Designing a nanobody against OR486

The starting design is a 123-residue nanobody modelled against OR486, a synthetic construct. It sits across a helix, a loop and a strand of the target. Every structure and binding effect described here is computed, not measured.

Target sequence: MPSEEEEKRRAKQVAKEKILEQNPSSKVQVRRVQKQGNTIRVELEITENGKKTNITVEVEKQGNTFTVKRITETVGSLEHHHHHH

Starting nanobody: QVKLEESGGGSVQAGGSLRLSCAASGHTSGILAMGWFRQVPGKEREGVARIIVRTGSTWYADSVRDRFTISQDNAKNTVYLQMNSLKLEDTAIYYCTLLANDPYNDNNTVDVWGQGTQVTVSS

A model of the two together, with the target as the first chain:
């Protein structure tokens, strides 16, 4: 049985890669990882030119596959919703 | 302890081509992305191109899209930037960059920068 820690590690990897793919001038740092069933939420802080932005990436586990399903940006009182395509 | 070795810079006439190379050595596990930034003296550094090492996904700044191509040779931990149709405004110091997981805490990332190589485009 794969450990929860291993599942979180893999979810962090895919989340970081997806964000870097979409925000290539940025650095990323994982702030929090939460698992609920087959959904793993990865909370990231993105730094670009000294400005910090918070993003949550929802990763779905299906067997050995970890797929980004949703990206939500939190900026002040607003959230931006991106789908994986 | 990752080191970057850059090569391929130089002078070229407008419309010409150059190819930059960047090889990573040392502790290369955990690399997320490699790419290039450039800097014109007196201006901020700007991103040029980036590749996600595991997936091969690429990104380009709008100013270089369709003229520059980033590629990788994962067996050699090396990335290349093919720069075609060079313009006067491409003149800059080009820095190879690498973003990797911290080997002791993969919640953190570390970035490594090369020494920079001058690219000069003349008319």
């Amino acid at each position: 049985m794969p450990s929860e820690e291993e599942e979180k590690r893999r979810a962090k990897q895919v989340a970081k890669e997806k964000i870097l793919e979409q925000n290539p001038s940025s650095k990323v740092q994982v702030r929090r990882v939460q698992k609920q069933g087959n959904t793993i939420r990865v909370e990231l802080e993105i730094t670009e030119n000294g400005k910090k932005t918070n993003i949550t990436v929802e990763v779905e586990k299906q067997g050995n596959t970890f797929t980004v399903k949703r990206i939500t940006e939190t900026v002040g009182s607003l959230e931006h919703h991106h789908h994986h395509h | 302890q990752v080191k970057l070795e850059e090569s391929g810079g130089g002078s070229v006439q407008a419309g010409g081509s150059l190819r930059l190379s960047c090889a990573a050595s040392g502790h290369t596990s955990g690399i997320l992305a490699m790419g290039w930034f450039r800097q014109v003296p007196g201006k901020e550094r700007e991103g040029v191109a980036r590749i996600i090492v595991r997936t091969g996904s690429t990104w380009y700044a709008d100013s270089v899209r369709d003229r520059f191509t980033i590629s990788q040779d994962n067996a050699k931990n090396t990335v290349y930037l093919q720069m075609n149709s060079l313009k006067l405004e491409d003149t800059a110091i080009y820095y190879c960059t690498l973003l990797a997981n911290d080997p002791y805490n993969d919640n953190n990332t570390v970035d490594v920068w090369g020494q920079g190589t001058q690219v000069t485009v003349s008319s």

Numbering runs sequentially along each chain, not by an antibody scheme. Residues mentioned up to position 30 are the target's, and all higher ones are the binder's. CDR1 and CDR2 meet the helix around E17, L20 and E21, while CDR2 and framework residue F37 cover the loop at P24 and S25. CDR3 reaches from K12 and K16 on the helix to the strand running from K27 to V30.

What does I52K+N107L do to the starting design? The variant is far inferior by the score and has no reliable pose. I52 in CDR2 had rested against the target's E17, L20 and E21, and N107 in CDR3 had hydrogen-bonded to K12. Either the new charge beside L20 or the missing amide could be responsible.

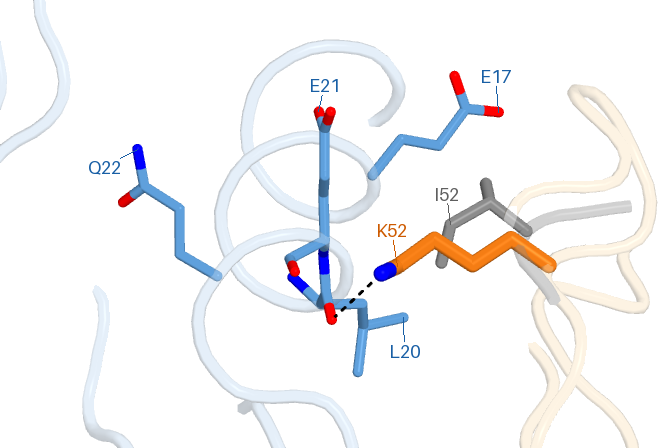
I52K near target E17, L20, E21 and Q22, with the old side chain gray, the new one orange and target residues blue. Dashes in these pictures mark polar contacts in a single prediction; the description keeps to bonds found in a majority of the models.

How does T109L in CDR3 fare? It is superior by the score and becomes the running best. Threonine hydrogen-bonded to the backbone of the target's V28, whereas leucine keeps only the packing against that residue, and L32 gains contact with K16. A larger nonpolar side chain seems worth more here than the bond.

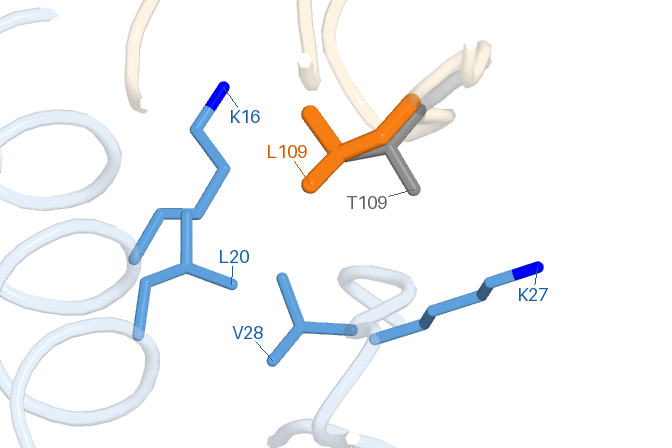
T109L with target K16, L20, K27 and V28.

What about L99E, also in CDR3? The score is about level, so leucine stays. Glutamate lies against the target's L20 as leucine did, perhaps using the carbon stretch of its side chain.

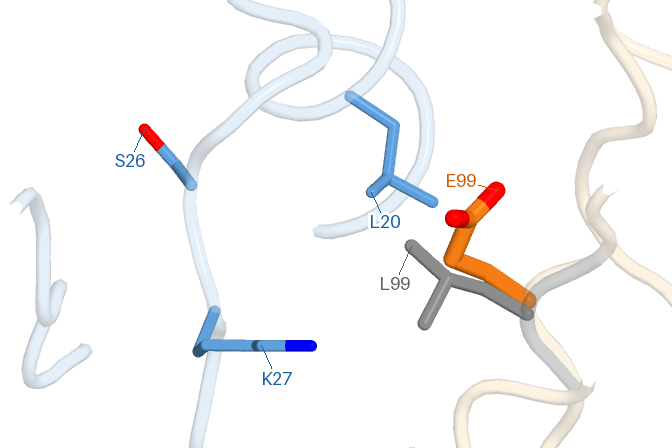
L99E with target L20, S26 and K27.

Where does T55Y+N108Q lead? It leads to a far inferior score, with no dependable placement of the binder. T55 in CDR2 only grazed the target's E17 and E21, while N108 in CDR3 hydrogen-bonded to Q29. Tyrosine may crowd the helix or glutamine may overreach its partner, but the two effects cannot be separated.

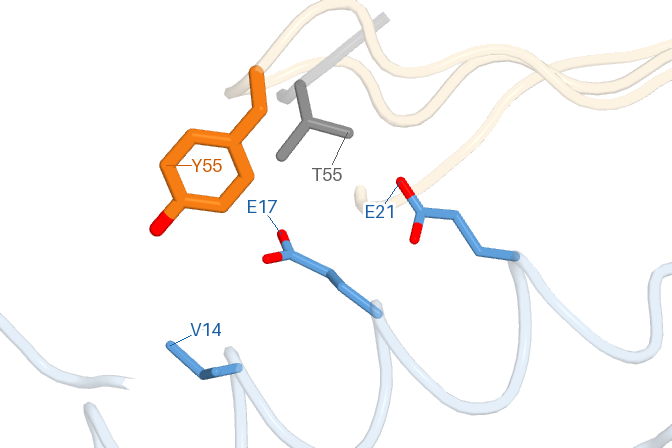
T55Y with target V14, E17 and E21.

What happens with I52R+N108V? This variant is also far inferior by the score, and its pose is uncertain. Valine cannot make the side-chain hydrogen bond to the target's Q29, and arginine replaces a compact contact with the helix. Acidic E17 and E21 might seem to invite a positive residue at 52, yet neither pair containing one supports that idea.

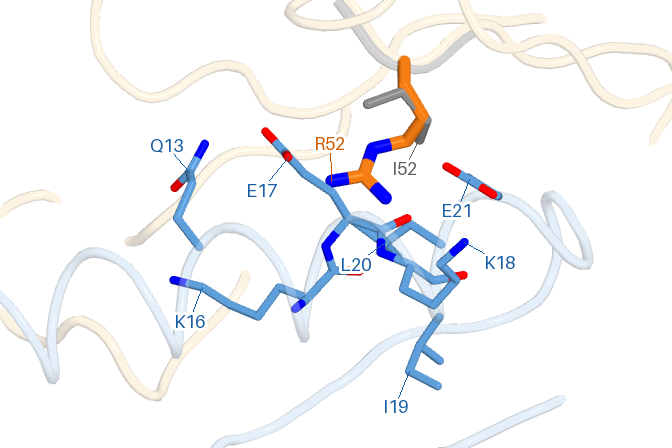
I52R laid onto the earlier design's pose, with target residues including E17, L20 and E21.

How does the CDR1 mutation L32S compare? By the score, it is far inferior. Leucine lay against the target's K16 and L20, and serine exchanges both contacts for a hydrogen bond to Q13. That polar link apparently cannot replace nonpolar cover over the helix.

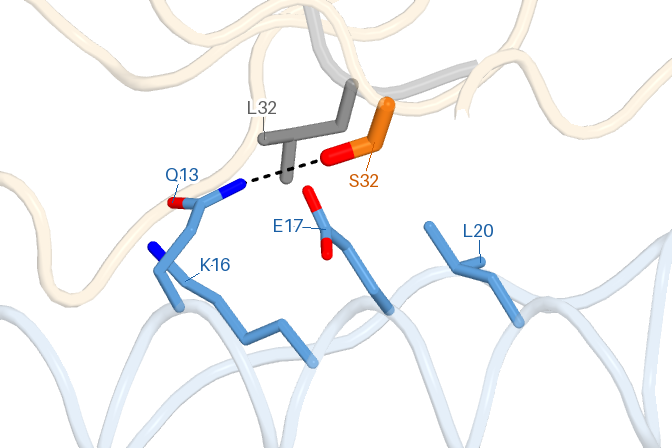
L32S with target Q13, K16, E17 and L20.

What is the effect of D106A in CDR3? The result is far inferior by the score. Alanine keeps the backbone hydrogen bond to the target's K16 but loses the salt bridge to K12, and L109 slips off V28. The charge pair probably anchors this part of CDR3.

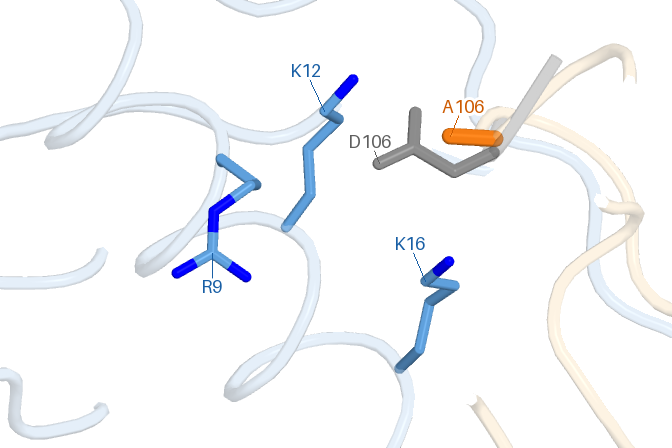
D106A with target R9, K12 and K16.

What comes of R50T+D111E? The pair is superior by the score, and both mutations join the running best. R50 in CDR2 hydrogen-bonded to the target backbone at L20, N23, P24 and S26, whereas threonine simply sits against P24. Glutamate at 111 in CDR3 preserves the salt bridge to K27. With arginine's bonds gone and L109 leaving V28, the contacts do not explain the gain, and neither mutation can be credited alone.

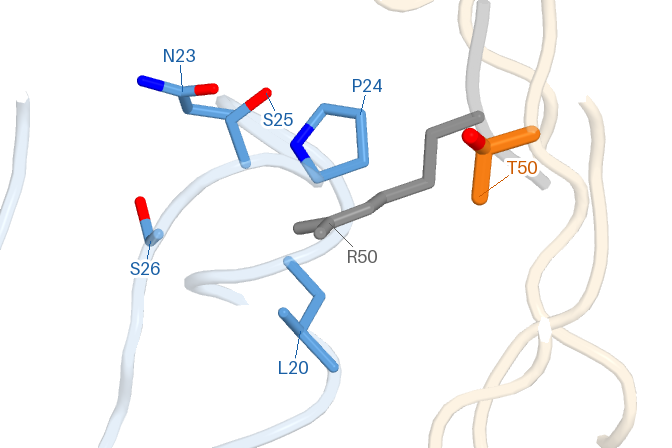
R50T with target L20, N23, P24, S25 and S26.

How does N107D+L109N turn out? It scores as far inferior, despite new polar contacts. D107 forms a salt bridge with the target's K12 and keeps the backbone pairing with V30. N109 hydrogen-bonds to K16 and the V28 backbone, where leucine only packed against K16. Pulling these polar groups out of water may cost more than their bonds repay.

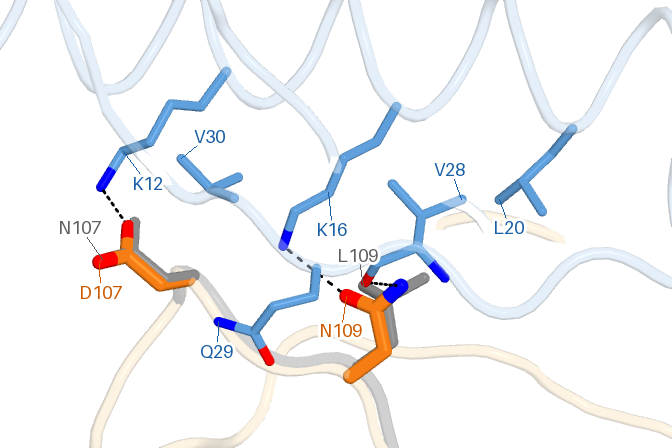
N107D+L109N with target K12, K16, L20, V28, Q29 and V30.

And L32R+D106E? The score is far inferior, and no trustworthy pose emerges. Arginine brings positive charge to where leucine touched the target's K16 and L20, while glutamate lengthens the side chain that paired with K12. Either could upset the fit.

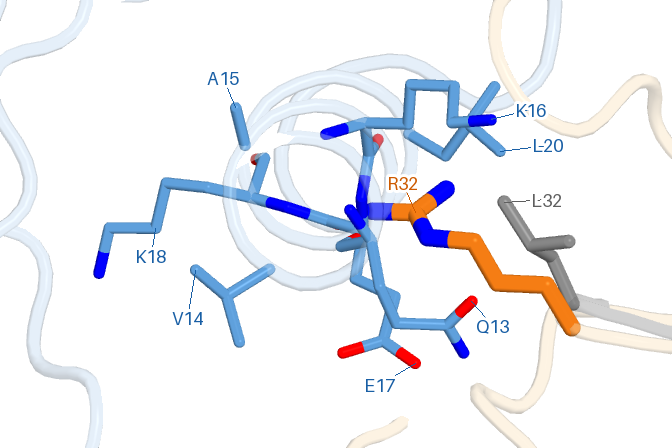
L32R laid onto the earlier design's pose, with target residues including Q13, K16, E17 and L20.

What does W59F in CDR2 change? It makes the design far inferior by the score. Phenylalanine still meets the target's P24 and adds E21, so the contacts offer no clear explanation. Tryptophan's broader ring or its hydrogen-bonding NH may matter.

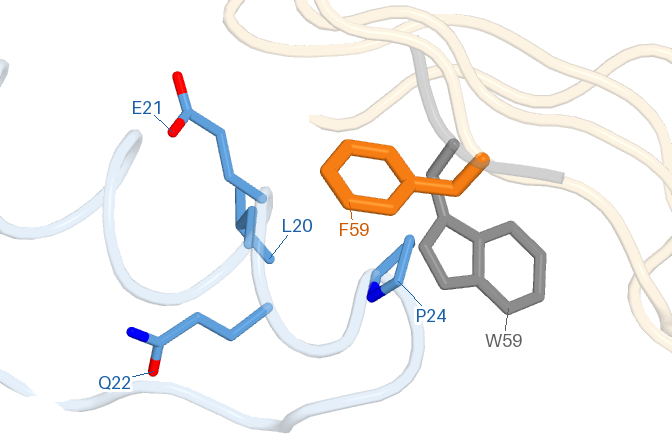
W59F with target L20, E21, Q22 and P24.

How does N101S in CDR3 do? Superior by the score, it is carried into the running best. Serine keeps asparagine's hydrogen bond to the target's K16, while L32 gains E17 and L109 regains V28. The shorter side chain may let its neighbors settle closer.

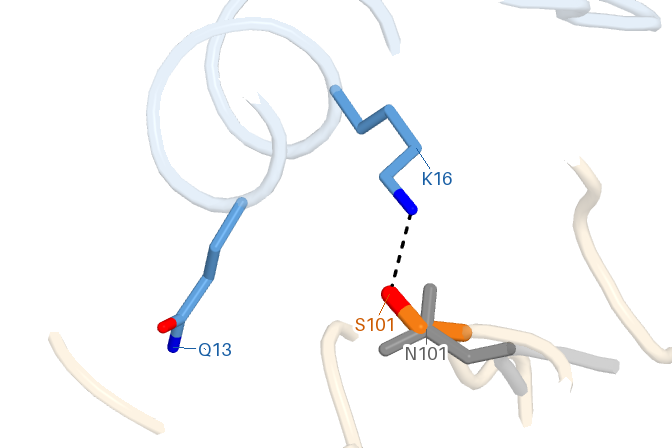
N101S with target Q13 and K16.

What follows from L109T+E111R? The variant is far inferior by the score. Threonine again bonds to the target's V28 backbone, giving up leucine's packing on L20 and V28. Arginine loses the salt bridge to K27 and bonds to the P24 and S26 backbone instead. Both losses plausibly contribute.

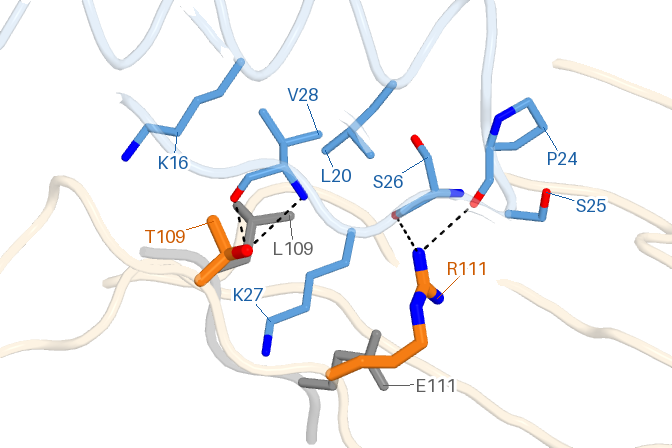
L109T+E111R with target K16, L20, P24, S26, K27 and V28.

Where does R54G+S101N land? It lands far below the running best, inferior by the score. Glycine removes CDR2's salt bridge to the target's E17, and the F37 contact with S25 and the S57 bond to E21 also disappear. The restored asparagine bonds to Q13 and K16, but it has already scored below serine and may share the blame.

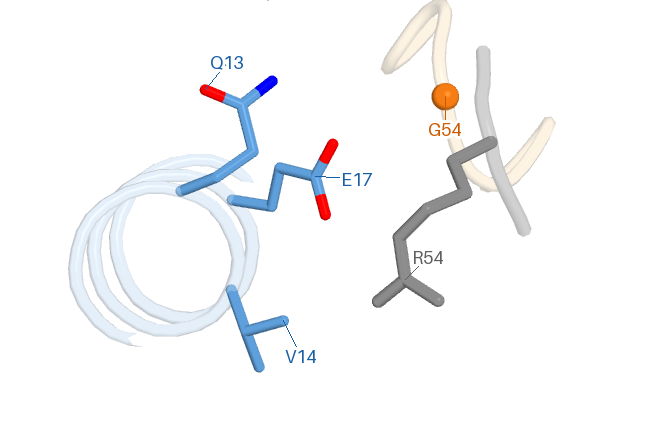
R54G with target Q13, V14 and E17.

What about R54A alone? This too is far inferior by the score. Alanine hardly reaches the target's E17, the binder shifts, and the distant E111 salt bridge to K27 breaks. Arginine's grip on E17 appears to help orient the whole nanobody.

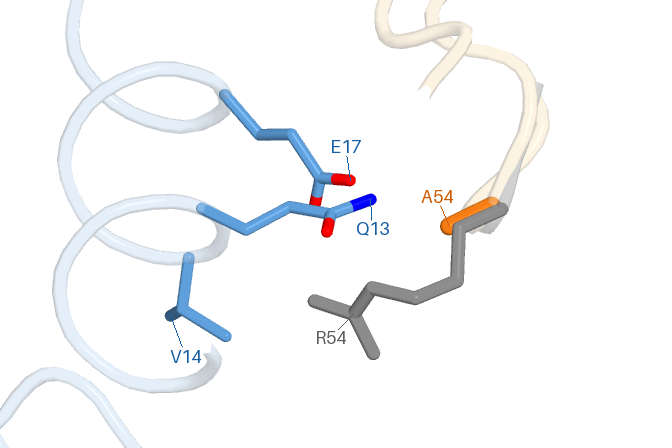
R54A with target Q13, V14 and E17.

How does S101V compare? The score rates it far inferior. Valine cannot make serine's hydrogen bond and only brushes the target's K16, while L32 moves from E17 and L20 toward Q13. Since asparagine also made that bond, the position seems to need a polar group, preferably a small one.

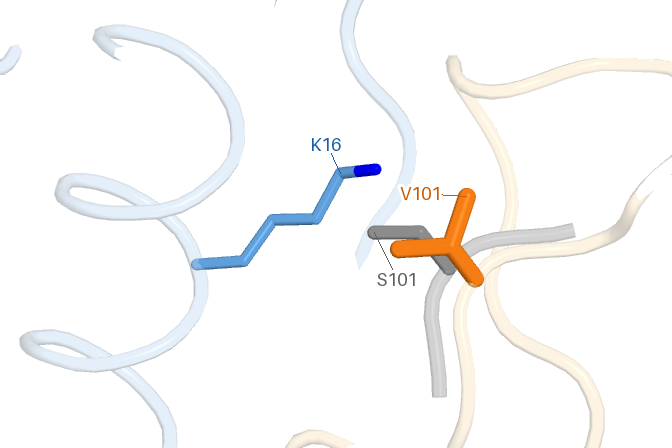
S101V with target K16.

The best design overall carries R50T+N101S+T109L+D111E. It is far superior to the start by the score, and its interface is predicted with confidence.

Final nanobody: QVKLEESGGGSVQAGGSLRLSCAASGHTSGILAMGWFRQVPGKEREGVATIIVRTGSTWYADSVRDRFTISQDNAKNTVYLQMNSLKLEDTAIYYCTLLASDPYNDNNLVEVWGQGTQVTVSS

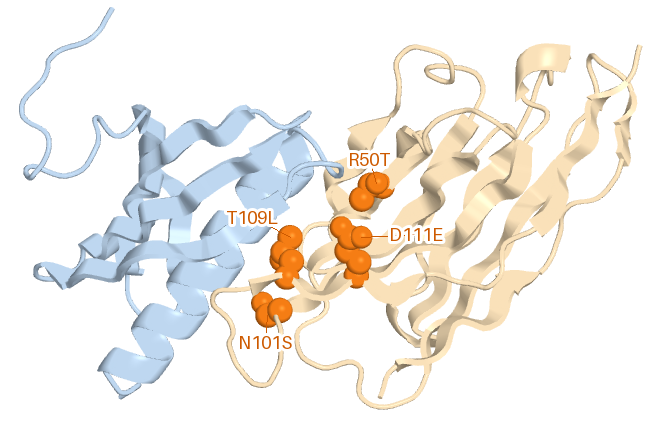
The final complex, with the target pale blue, the binder pale orange and side chains that differ from the start as orange spheres.

The predictions favor a nonpolar center held between charge pairs. Binder L32 and L109 cover the target's L20 and nearby residues, alongside I52, which was changed only in pairs. R54 pairs with E17, D106 with K12 and an acidic residue at 111 with K27. The target's K16 suits a small hydrogen-bonding side chain at 101, and P24 suits tryptophan at 59, with T50 beside it. N107 and N108 follow the strand, though neither was tested alone, and position 99 tolerates either leucine or glutamate.

The predictions argue against removing those salt bridges, shrinking W59, putting valine at 101, or trading the leucines at 32 and 109 for polar residues. On this surface, extra hydrogen bonds do not reliably mean stronger predicted binding.